Engineer: The target is UPF0147 protein DRN87_00025, from the TACK group.

Target sequence: MPRKISKEEIKQRIEEAVKILNTIANNRQIPRNIRRTAEETINLLHDESLTPATRAASAIQAIENMAYDPNMPLFARMWVWKAVALLEVIKD

Starting nanobody binder, numbered sequentially along the chain: QLQLVESGGGLVQAGGSLRLSCTASGSTDVMGWFRQGPGKEREFVAVIVVEGGPKYYVDSVKGRFTISRDNAKNTLYLQMNSLKSEDTAVYYCAAIGRGDGEPFYWGKGTRVTVSS

Here is the predicted structure of the unmutated complex.
Amino acid sequence: MPRKISKEEIKQRIEEAVKILNTIANNRQIPRNIRRTAEETINLLHDESLTPATRAASAIQAIENMAYDPNMPLFARMWVWKAVALLEVIKD
Amino acid sequence: QLQLVESGGGLVQAGGSLRLSCTASGSTDVMGWFRQGPGKEREFVAVIVVEGGPKYYVDSVKGRFTISRDNAKNTLYLQMNSLKSEDTAVYYCAAIGRGDGEPFYWGKGTRVTVSS
């Protein structure tokens, strides 16, 4: 896969990950604690005081914790793995 | 409408191997395998995000099962080695369709029976 990504691609990948997290944050079938984590992760991804790589790494940690939560619905688990894939290539 | 068709299930002795396939009728995003054993709820088994990309497994199958996909064939695979009786289940292919607003899709399942 690509070893170099543009600033434009970084922005697009973060935006796509945020769209997934918003779907999670607004889905009443998902437990409240997980929805809150999704909201906090969105805020982290938008924090421009951090580098994109720092935002991505921290967001991936939070997303993986959601994916392994035993109360996470099966349909939502597939979506959060997509978010990880979008962010994993964002490095310094 | 994305369709997922599993194949490769069957009867196998404990310690044996089996390879499951799932062919998608169109482009997919994330793909994965789930299973439902007798009297149990459907559980996560494995997921692959992109061809050649990150793979995640439930702890009970780590080191024994390998998920892979071939996007040119729209096919998802699950190589199951060192099978145990606890792996007996109907195995379901799952995918998110590629495209805005695409839902989550399940296959019909393929049965795997591991005899002792």

All structures here are computed, and every binding effect is a prediction rather than a measurement.

The binder's Glu102 only grazes target Trp79. Does Glu102Phe hurt predicted binding?

Analyst: No, it is predicted to help, and it carries forward. Phe102 lies against target Lys19, Ile20, Thr23 and Trp79, with a backbone hydrogen bond to Trp79, and binder Tyr56 gains a hydrogen bond to target Glu88. A ring probably suits the patch's nonpolar surfaces better than a carboxylate does.

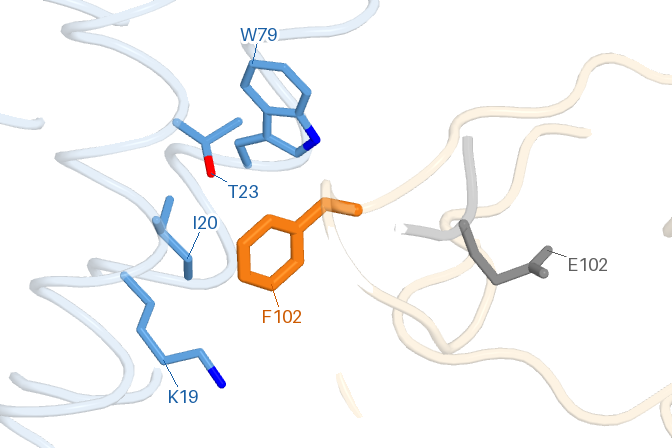
Glu102Phe, with the old side chain gray, the new one orange, and target Lys19, Ile20, Thr23 and Trp79 blue. These views use one predicted model apiece and draw its polar contacts as dashes; the discussion ignores those that don't recur across predictions.

Engineer: Binder Asp29 forms a salt bridge with target Lys82. Does Asp29Ser bring stronger predicted binding than the best design so far?

Analyst: No, modelled binding weakens. Serine hydrogen-bonds to Lys82, but a neutral hydroxyl apparently cannot make up for the lost charge pairing.

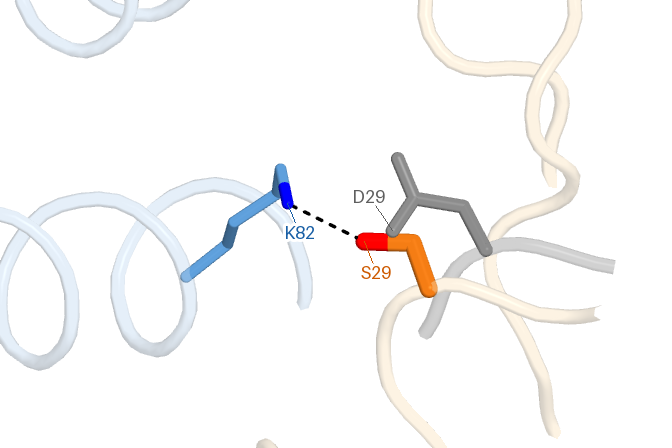
Asp29Ser beside target Lys82.

Engineer: How does predicted affinity change with Asp29Gly, at that same salt bridge?

Analyst: Predicted affinity falls, so Asp29 stays. Glycine has no lasting contact with the target. Both replacements point to the value of a negative charge here.

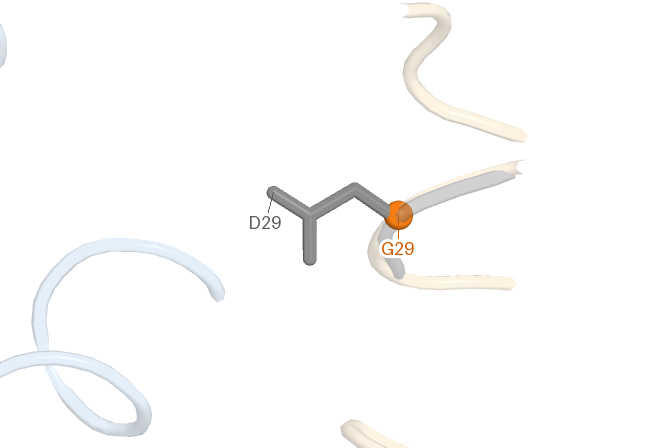
Asp29Gly, with no target residue near enough to show.

Engineer: Binder Arg98 has no consistent contact with the target. Up, down or flat: predicted binding after Arg98Val?

Analyst: Flat in the predictions, and Arg98 remains. Valine does not engage the target either, which probably explains the indifference.

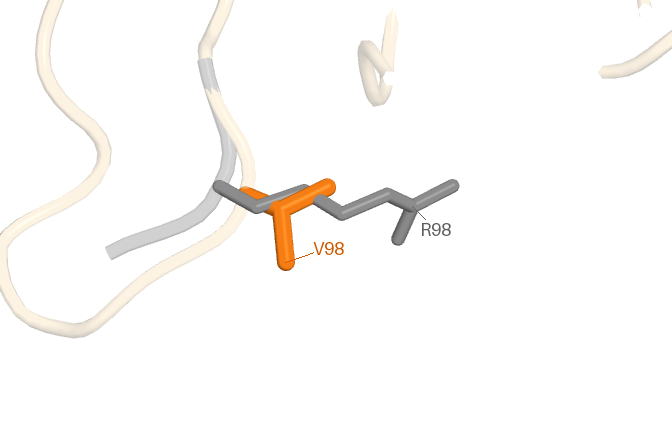
Arg98Val, with no target residue in close range.

Engineer: Binder Val47 rests against target Met78 and Trp81. Which is expected to bind more tightly, the Val47Phe variant or the best design so far?

Analyst: The best design so far, by prediction. Phe47 still touches Trp81 but loses Met78, suggesting that the ring is too bulky to sit where valine does.

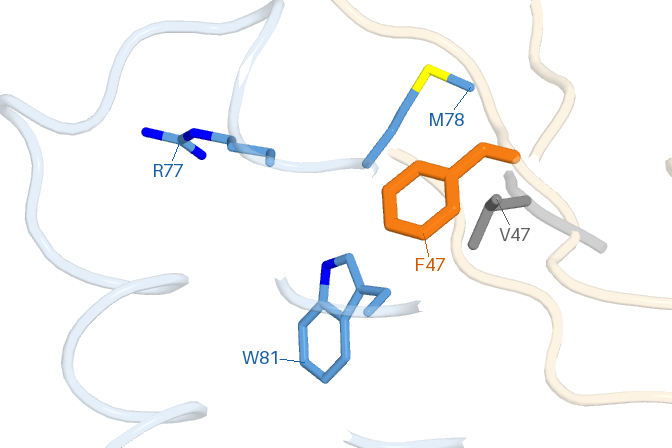
Val47Phe near target Arg77, Met78 and Trp81.

Engineer: Binder Gly32 just brushes target Met78. Is modelled binding impaired by Gly32Glu?

Analyst: Yes, it is predicted to suffer, so Gly32 stays. Glu32 reaches Met78, but binder Val30 and Val47 lose touch with that methionine, and binder Tyr56 loses its hydrogen bond to target Glu88. The side chain probably crowds its neighbours while placing a charge on a nonpolar surface.

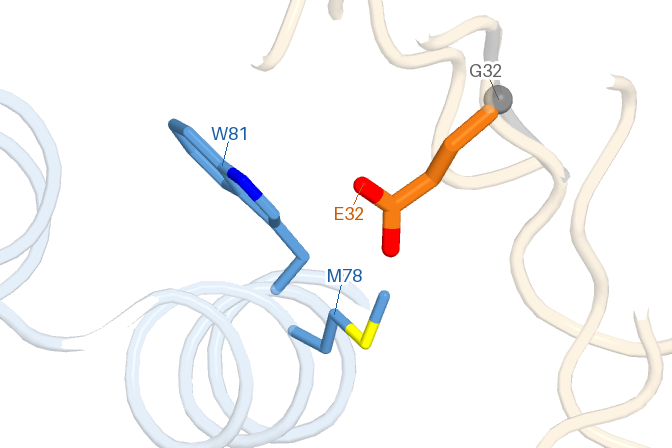
Gly32Glu beside target Met78 and Trp81.

Engineer: Binder Phe104 contacts target Phe75 and Met78. Does Phe104Thr hurt predicted binding?

Analyst: No, it is predicted to help greatly, and it joins Glu102Phe. Thr104 keeps only Met78. Elsewhere, binder Phe34 gains target Arg77, while target Tyr68 gains contact with binder Phe44 and a backbone hydrogen bond with binder Tyr57. Binder Val47 loses Met78, and binder Ile96 and Phe102 stop packing against target Trp79. The smaller residue may let the whole binder settle differently, with the benefit arising away from the replacement.

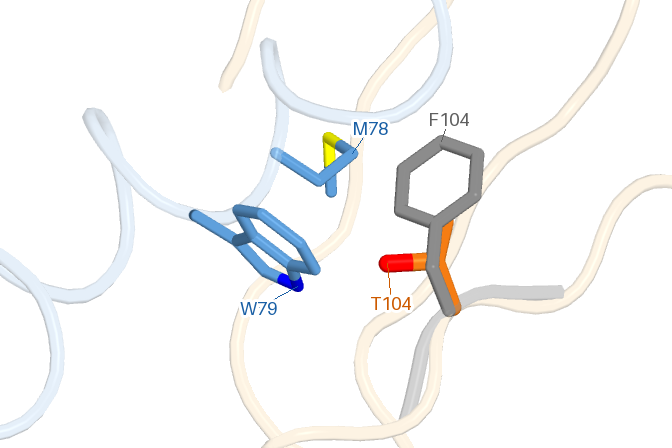
Phe104Thr with target Met78 and Trp79.

Engineer: Binder Val47 now touches only target Trp81. Does Val47Ile strengthen predicted binding?

Analyst: No, modelled binding weakens sharply, and valine stays. Ile47 reaches both target Met78 and Trp81, and binder Ile96 gains target Lys82. These added contacts do not explain the loss.

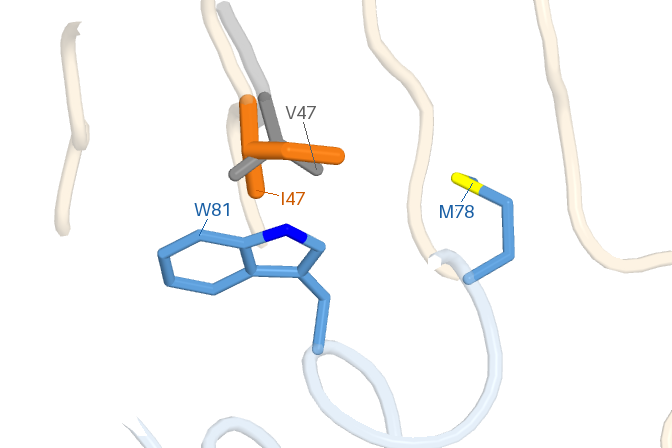
Val47Ile next to target Met78 and Trp81.

Engineer: Binder Gly101 makes only glancing contact with target Trp79. What happens to predicted affinity with Gly101Leu?

Analyst: Predicted affinity rises, and the replacement is kept. Leu101 nestles against target Glu16, Lys19, Ile20 and Lys82. Binder Val49 gains target Val84, binder Tyr56 hydrogen-bonds to target Glu64, and Lys82 picks up binder Ile96 while losing Phe102. Leucine likely covers surface that glycine leaves open, including the hydrocarbon stems of charged side chains.

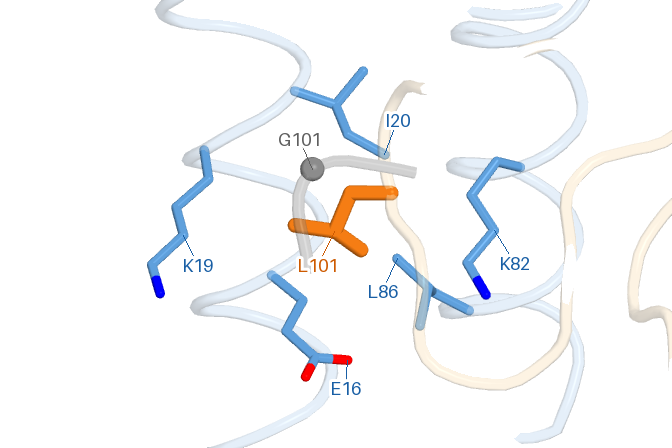
Gly101Leu among target Glu16, Lys19, Ile20, Lys82 and Leu86.

Engineer: Binder Gly52 has no stable partner on the target. Is predicted binding up, down or flat after Gly52Ser?

Analyst: Predicted binding is flat, so glycine remains. Ser52 hydrogen-bonds to target Glu88, but binder Val49 loses target Val84 and binder Tyr56 loses its bond to target Glu64. The gain and losses may cancel.

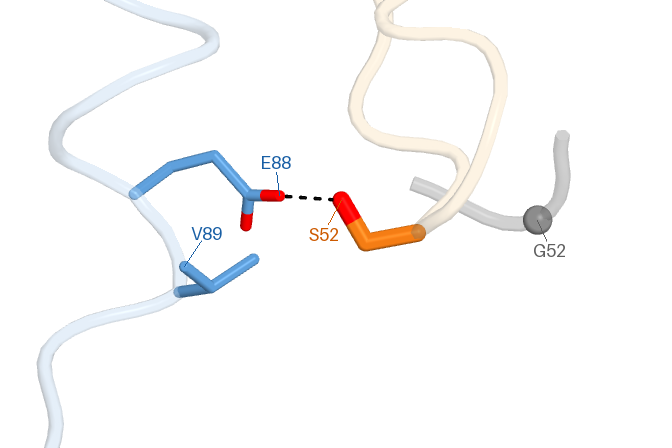
Gly52Ser near target Glu88 and Val89.

Engineer: Binder Arg98 still makes no regular target contact. Compare the Arg98Glu variant with the best design so far: which is predicted to bind more tightly?

Analyst: Neither; the predictions look equivalent, and Arg98 stays. Glutamate also finds no partner, so even reversing the charge seems to matter little here.

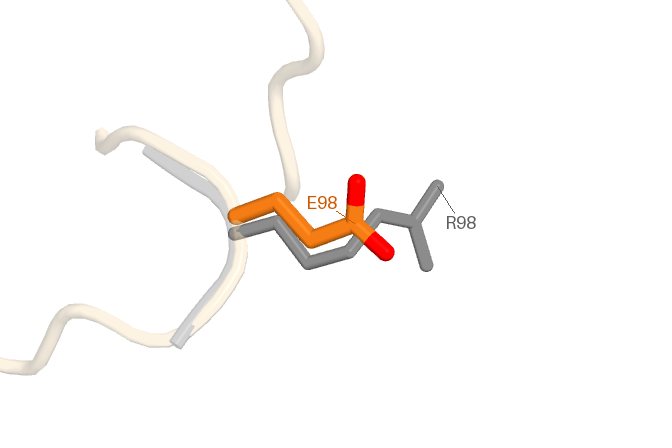
Arg98Glu, with no target residue close enough to appear.

Engineer: Binder Gly32 still only skims target Met78. Is predicted binding impaired by Gly32Ile?

Analyst: Yes, severely in the predictions, and the variant is dropped. Ile32 touches target Met78 and Trp81, but binder Val30 again loses Met78. Since both a charged and a nonpolar replacement fare worse, bulk is the likely problem.

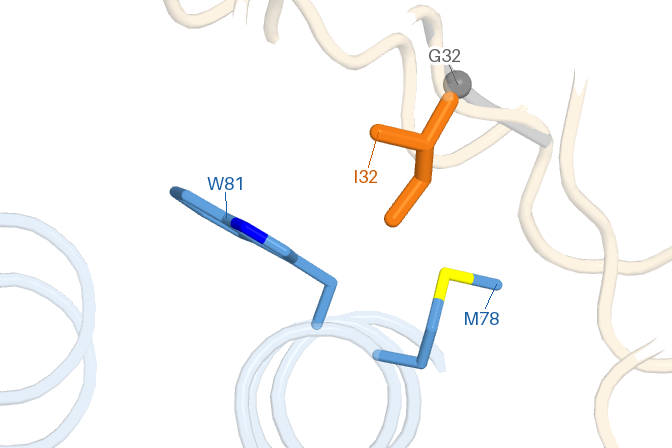
Gly32Ile alongside target Met78 and Trp81.

Engineer: Binder Tyr56 lies against target Glu64, Trp81 and Val84, and hydrogen-bonds to Glu64. Does Tyr56Glu hurt modelled binding?

Analyst: Yes, it is predicted to hurt badly. Glu56 keeps Trp81 and hydrogen-bonds to target Tyr68, but gives up Glu64 and Val84. Binder Phe44 loses Tyr68 and Trp81, and binder Val49 loses Val84, though binder Ile96 regains target Trp79. Losing the ring probably costs packing, and Glu64 may repel the new charge.

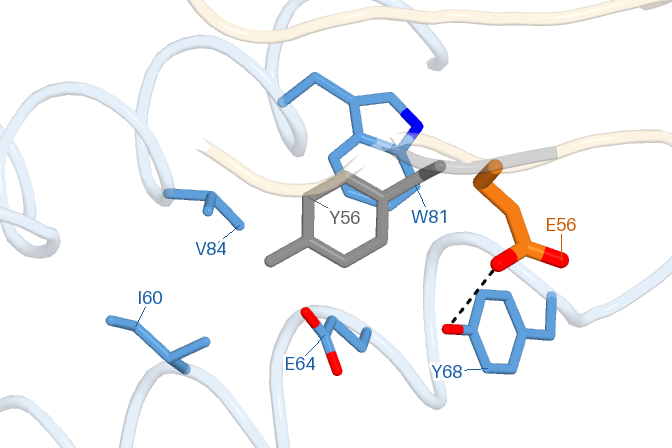
Tyr56Glu with target Ile60, Glu64, Tyr68, Trp81 and Val84.

Engineer: Binder Val47 still sits against target Trp81. Does Val47Trp give stronger predicted binding than the best design so far?

Analyst: No, computed binding is much weaker. Trp47 touches target Trp81 and Val84, but binder Val49 and Tyr56 lose Val84, and binder Phe44 loses target Tyr68. Phenylalanine, isoleucine and tryptophan all fall short of valine, which suggests tightly limited space.

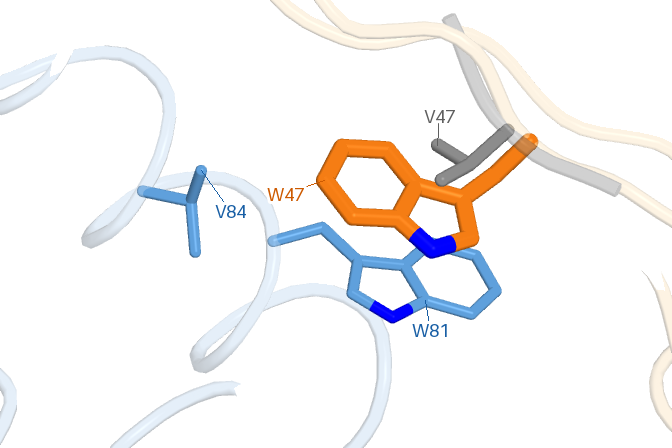
Val47Trp beside target Trp81 and Val84.

Engineer: Binder Tyr56 remains in place, touching target Glu64, Trp81 and Val84. Describe the change in predicted affinity from Tyr56Leu.

Analyst: Predicted affinity falls steeply, so tyrosine stays. Leu56 contacts target Glu64, Tyr68 and Trp81, but lacks the hydrogen bond and the Val84 contact. Together with the glutamate variant, this suggests that the site favors a ring tipped with a hydroxyl.

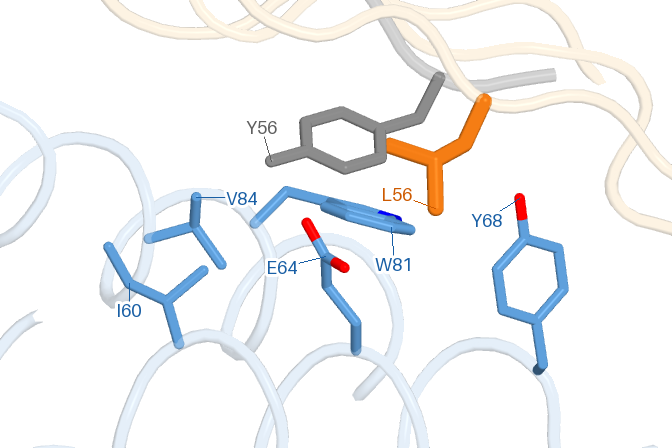
Tyr56Leu among target Ile60, Glu64, Tyr68, Trp81 and Val84.

Engineer: Binder Ile96 leans on target Met78 and Lys82. Up, down or flat: predicted binding after Ile96Leu?

Analyst: Down in the predictions, so isoleucine stays. Leu96 keeps both partners, but binder Val49 loses target Val84 and binder Asp100 loses a backbone hydrogen bond with Lys82. Moving the side chain's branch point may shift how the binder sits.

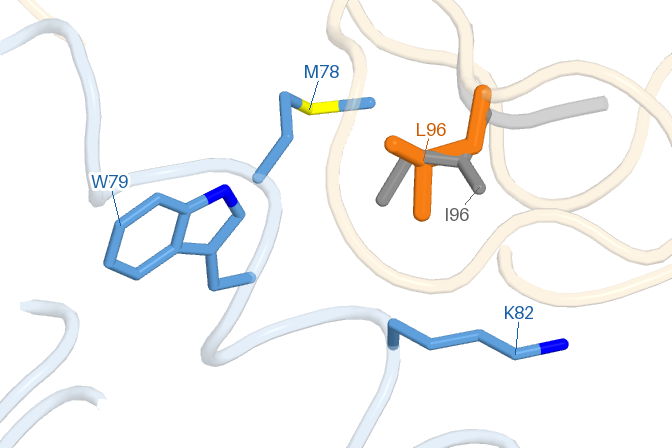
Ile96Leu near target Met78, Trp79 and Lys82.

Engineer: Which design is best overall?

Analyst: Glu102Phe + Phe104Thr + Gly101Leu. It is predicted to bind far better than the starting nanobody, and its interface is modelled with confidence.

Its sequence: QLQLVESGGGLVQAGGSLRLSCTASGSTDVMGWFRQGPGKEREFVAVIVVEGGPKYYVDSVKGRFTISRDNAKNTLYLQMNSLKSEDTAVYYCAAIGRGDLFPTYWGKGTRVTVSS

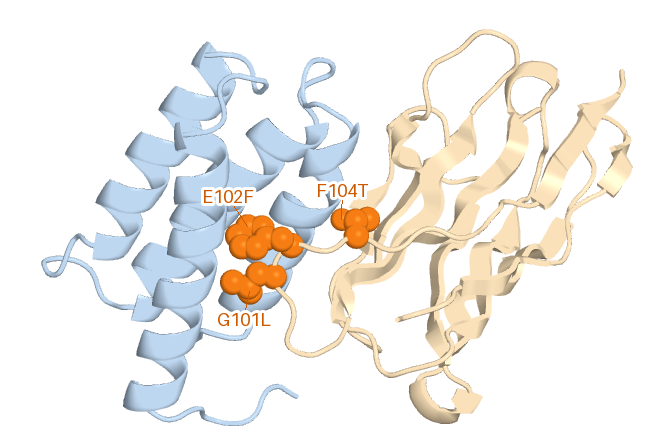
The whole final complex, with the target pale blue, the binder pale orange, and binder Leu101, Phe102 and Thr104 as orange spheres.

Engineer: What does this target want from a binder?

Analyst: The predictions favor mostly nonpolar coverage of its helices around Leu74, Met78 and Trp81, supplied by binder residues including Val30, Phe34, Phe44, Val47 and Ile96. They favor extending that coverage toward target Lys19 and Ile20 with hydrophobic side chains at binder positions 101 and 102, while position 104 does better with a small threonine than with phenylalanine. Two polar pairings appear worth keeping: binder Asp29 with target Lys82, and binder Tyr56 with target Glu64.

On the binder, the predictions argue against adding a side chain at Gly32, enlarging Val47, removing Asp29's charge, giving up Tyr56's ring and hydroxyl, or swapping Ile96 for leucine. The replacements at 52 and 98 make little difference. A new contact should always be weighed against what its neighbours lose.